How does a small protein grip a site that is part exposed backbone, part greasy surface and part charge? A strand edge needs hydrogen-bond partners, nonpolar side chains need cover, and charged groups give up water reluctantly. Our target, a WbqC family protein from Cytophagales, presents all three problems.

Target sequence: MEKYHVGQLSQAIRIELHYLPSLTYFTALLPFDTVWLEAAEHYGKQSYRNRCYVLTANGIDRLTVPVLNGTHKQLIREVRIDDRQAWPDRHWRCLVTAYSKAPFFEYYADELELVFRKKWVFLIDLNLELLTLCLKWLGWQKTLLLTETFERQLSREVLDAHAQINARGNIQNGRFYHPVSYLQNFGNVFVPDLSILDLIFCQGNRASDVLKQSLIQ

The starting binder, our first template, has 71 residues and meets the site with its first helix, a loop and a terminal strand.

Starting sequence: MEEEERRLRKLVRALRILLDYAERKGRMPDLVEIAREKLRSGELNQEEIIDRFQEFERDSGGRDLRIIIII

Nothing here is measured: all structures and binding effects are computational predictions.

## R13K, R63Q and I70N

Binder R13 forms a salt bridge with target D33, R63 hydrogen-bonds to target R77's backbone, and I70 packs against target T132, L135 and K142. With R13K, R63Q and I70N, does predicted binding go up, down or stay flat?

Down, sharply, and no reliable pose emerges. Polar asparagine probably suits the greasy surface around L135 poorly, though the other substitutions may contribute.

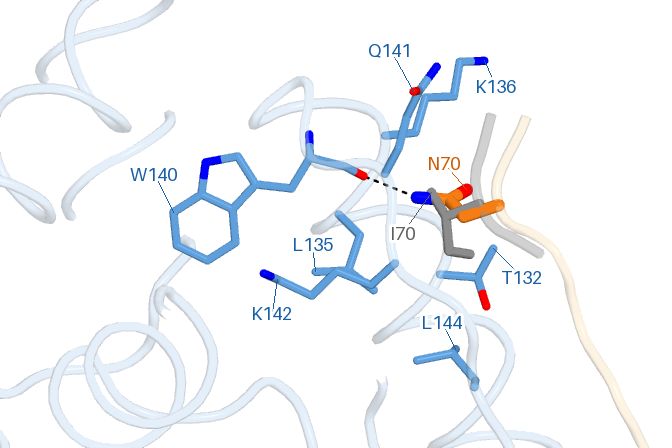
I70N near target T132, L135 and K142, with the old side chain gray, the new one orange and target residues blue. Here and below, any dashes link polar atoms that lie close in one sampled model; a bond that most other predictions lack is treated as absent in the text.

## E3Q, K10Y and L65G

Binder E3 hydrogen-bonds to target Q141, K10 rests on target D33, and L65 grazes target L146 and E148. Would you expect E3Q, K10Y and L65G to destabilise the complex?

Yes, it is predicted to be much less stable, with no dependable placement. Tyrosine removes a positive charge beside an acid, and glycine may loosen the loop.

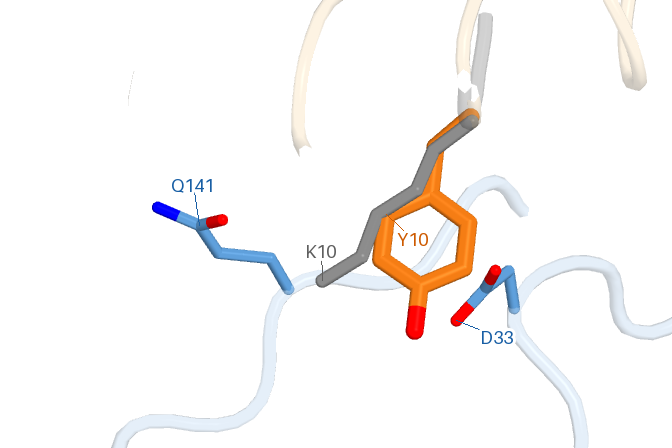
K10Y, overlaid on the template's pose, near target D33 and Q141.

## D20T and L65W

Binder D20 sits near the like charge of target E157, while L65 only brushes the target. Do D20T and L65W make the binder bind better?

No, predicted binding is far worse, and the pose is uncertain. Removing a repulsion sounds helpful, but tryptophan's bulk may outweigh any benefit.

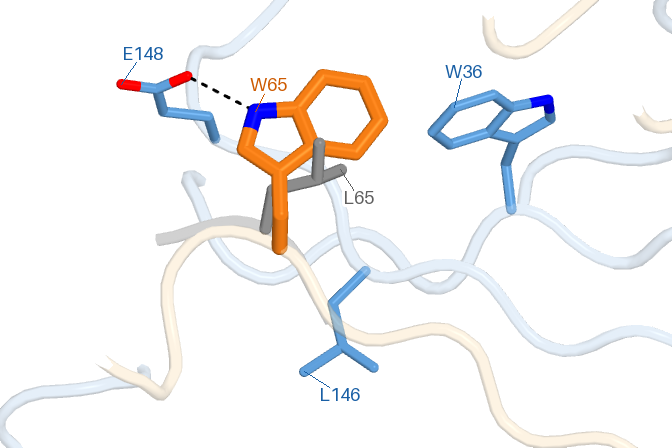
L65W near target W36, L146 and E148.

## D64E, R66E and I68V

Binder D64, R66 and I68 make backbone hydrogen bonds with target E148, L146 and L144, respectively. R66 also forms a salt bridge with target D125, and I68 packs against target L128 and L144. Would you keep D64E, R66E and I68V, or drop them?

Drop them; predicted binding suffers badly, leaving no trustworthy pose. Charge reversal is the likeliest culprit, since R66E would set an acid against D125.

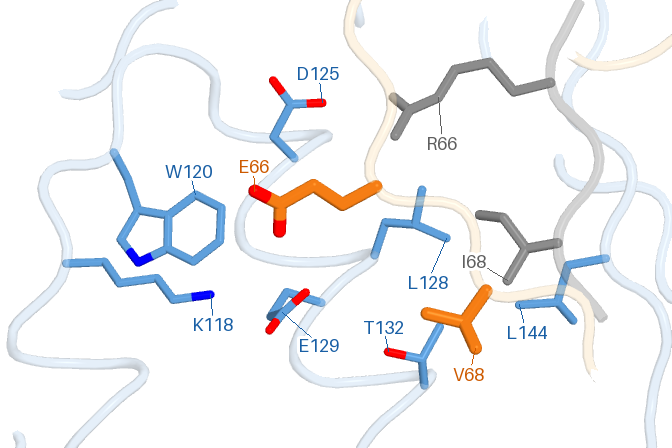
R66E and I68V, overlaid on the template's pose, near target D125, L128 and L144.

## A14G and R24E

Binder A14 packs against target T143, and R24 skims target W36 and E151. Do A14G and R24E impair binding?

No, they improve predicted binding, and this design becomes the template. G14 just grazes target T34, E24 grazes target Q153, and binder F53 now meets T143. Perhaps losing the methyl group lets the phenyl ring approach, though neither substitution is tested alone. The gain comes despite losing binder K25's hydrogen bond to target T149, and both R27's salt bridge and D64's packing with target E148.

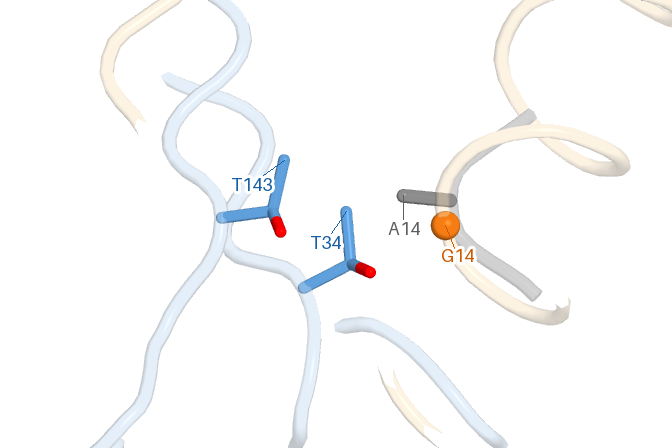
A14G near target T34 and T143.

## G14A, V32A and I70V

Binder G14 lies lightly against target T34, V32 makes no lasting target contact, and I70 packs against target T132, L135 and L144. How would you describe the impact of G14A, V32A and I70V?

Strongly negative, in the prediction, with no convincing pose. Valine may underfill the patch that I70 covers, while the alanines could disturb helix packing.

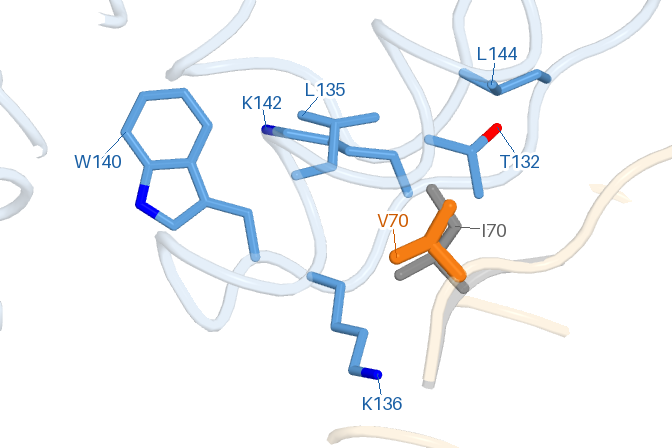
I70V near target T132, L135 and L144.

## G14A and I68V

Binder G14 has no side chain to offer target T34, whereas I68 presses on target L128 and L144. Up, down or flat: what do G14A and I68V do to predicted binding?

Down, plainly. V68 retains isoleucine's partners and backbone bond, and binder R66 gains packing against target L146. However, A14 now touches target T34 and T143, and binder F53 loses T143. This suggests that the methyl group displaces a more useful ring.

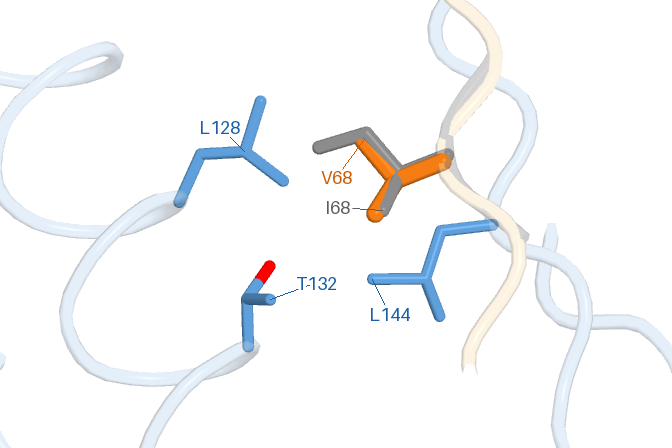
I68V near target L128, T132 and L144.

## E24T, D64N and I68Y

Binder E24 brushes target Q153, D64 bonds to target E148's backbone while lying near its charge, and I68 sits against target L128 and L144. Would you expect E24T, D64N and I68Y to destabilise the complex?

Yes, severely, according to the modelling, which settles on no clear pose. Asparagine should ease the repulsion, but tyrosine may be too large to fit against the two leucines.

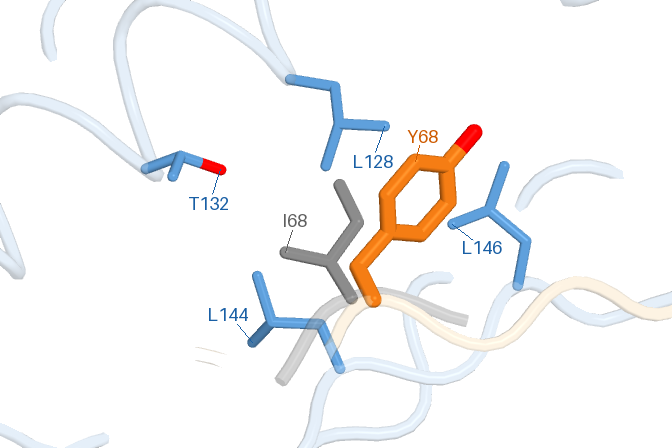
I68Y near target L128, T132, L144 and L146.

## F53Y and G62A

Binder F53 rests on target T143, and G62, in the loop, has no regular target partner. Do F53Y and G62A strengthen binding?

No, it is predicted to be much weaker, without a reliable pose. Small additions can be costly: the hydroxyl may lack room, or the loop may need a backbone shape that favors glycine.

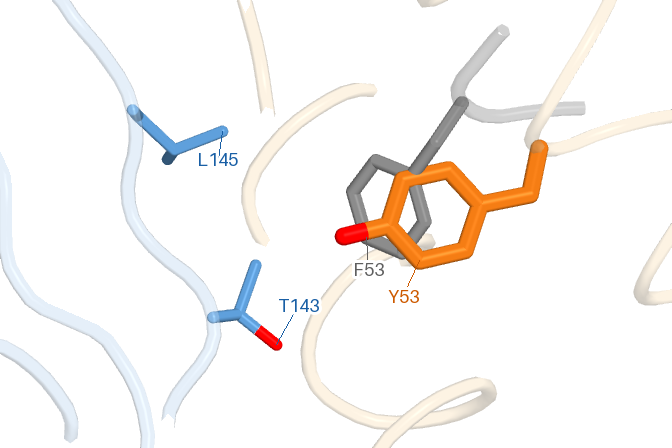
F53Y near target T143 and L145.

## L18E and K25L

Binder L18 lightly contacts target L145, and K25 forms a salt bridge with target E151. Are L18E and K25L worth keeping?

No; predicted binding falls steeply, and the binder's placement is unresolved. Both substitutions plausibly mismatch their surroundings, putting a charge beside a target leucine and a hydrocarbon beside a target acid.

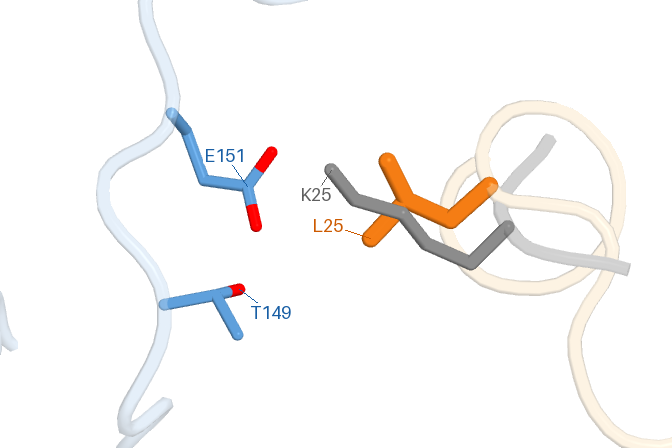
K25L, overlaid on the template's pose, near target T149 and E151.

## V12E, D64R and I68V

Binder V12 has no steady partner on the target, D64 bonds to target E148's backbone despite their matching charges, and I68 contacts target L128 and L144. Do V12E, D64R and I68V impair binding?

No, predicted binding improves greatly, giving us a new template. E12 stays clear of the target, and V68 keeps its partners. R64 gives up the backbone bond and approaches target R77, another like charge, while binder R13 loses packing with target Q11. But E148 gains a hydrogen bond from binder Y21, a salt bridge from R27 and packing from L65. Removing the neighboring acid may free E148 for these partners, although no design isolates D64R.

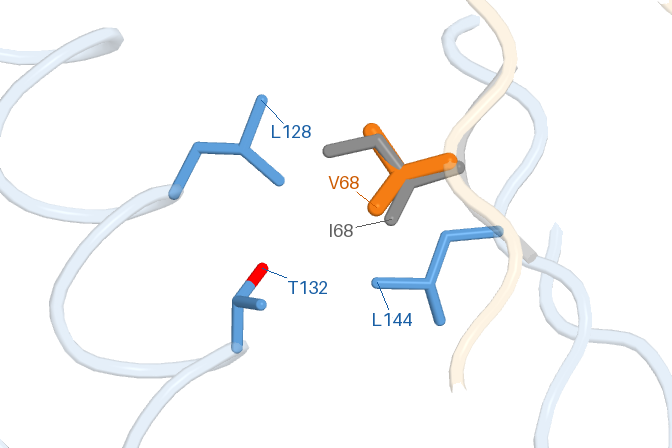
I68V near target L128, T132 and L144.

## I17F and I70V

Binder I17 packs against target Q11, T34 and W36, and I70 against target T132, L135, K142 and L144. What impact do you expect from I17F and I70V?

A large negative one, as computed. F17 reaches target A12 but loses W36. V70 keeps its backbone bond to K142 but no longer packs against K142 or L144. Binder I69 gains contact with target T143, which apparently cannot compensate for a poorer fit on both helix and strand.

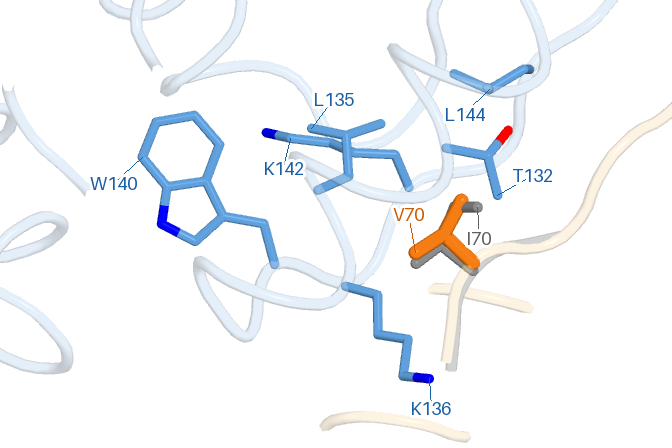
I70V near target T132, L135, K142 and L144.

## I17Q, R27K and F53A

Binder I17 lies against target Q11, T34 and W36, R27 pairs with target E148, and F53 covers target T143. With I17Q, R27K and F53A, is predicted binding up, down or flat?

Far down, with no credible pose. Lysine preserves the charge, so suspicion falls mainly on the loss of two hydrophobic side chains.

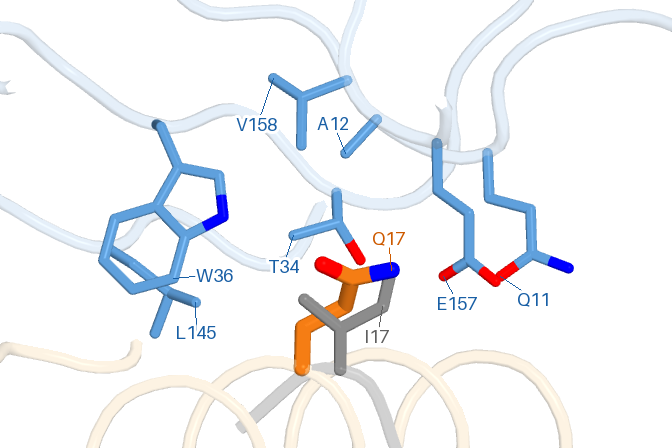
I17Q near target Q11, T34 and W36.

## L65V, I69V and I70V

Binder L65 packs against target E148, I69 skims target K142 and T143, and I70 rests on the patch around target L135. Would L65V, I69V and I70V destabilise the complex?

Yes, heavily, in the prediction. V65 moves to target L145, V69 loses steady contact, and V70 shifts to target G139 and W140 without its backbone bond. Binder V68 also loses target L128, and K10 loses target Q141. The smaller side chains seem to let the strand slip.

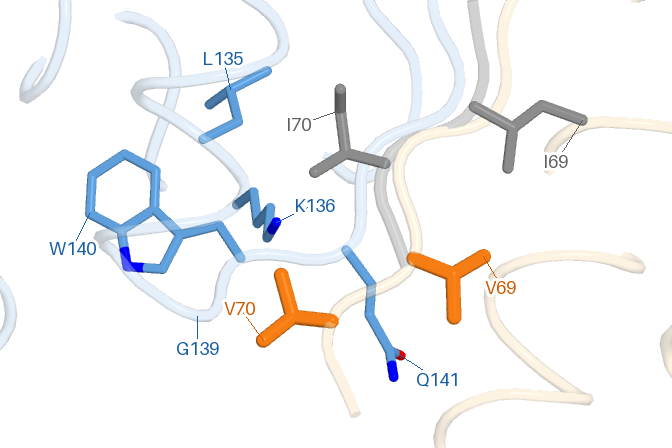
I70V and I69V, with the template overlaid on the new pose, near target L135, G139 and W140.

## G14A and I49A

Binder G14 grazes target T34, and I49, in the third helix, makes no sustained target contact. Do G14A and I49A make the binder bind better?

No, predicted binding is far worse, and no firm pose is found. A14 may again crowd out binder F53, while I49A could weaken the binder's own fold, something the interface contacts cannot tell us.

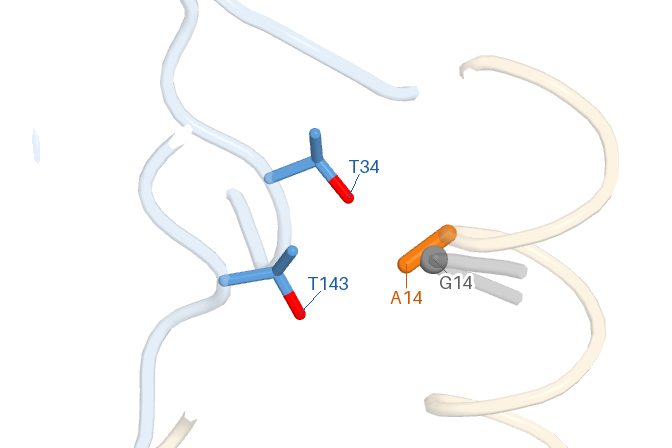
G14A near target T34 and T143.

## What does this target want?

The best design carries V12E, A14G, R24E, D64R and I68V. It is predicted to bind far better than the starting binder, with a confidently modelled interface.

Final sequence: MEEEERRLRKLERGLRILLDYAEEKGRMPDLVEIAREKLRSGELNQEEIIDRFQEFERDSGGRRLRIVIII

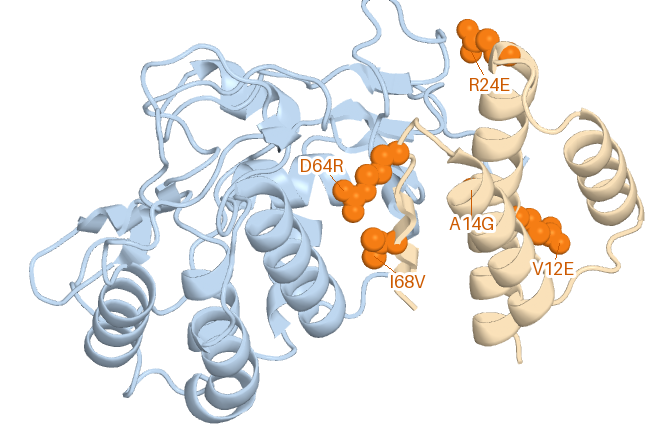
The final complex, with the target pale blue, the binder pale orange and side chains that differ from the start as orange spheres.

Because substitutions come in groups, lessons about single positions remain inferences. The predictions favor a binder strand whose positions 66, 68 and 70 bond to the backbone of target L146, L144 and K142. They favor arginine at 66 for target D125, valine or isoleucine at 68 for target L128, and isoleucine at 70 for target T132 and L135.

Among the helices, they favor isoleucine at 17 against target W36, and glycine at 14, apparently leaving room for binder F53 on target T143. The target's acids are met by binder K10 and R13 at D33, K25 at E151, and Y21 and R27 at E148, with arginine seemingly preferable to an acid at nearby 64.

What should we avoid? The predictions disfavor designs that shorten binder I70, put polar groups on the greasy patches, reverse the charge at 66, restore alanine at 14, or place aromatic bulk at 17, 65 or 68.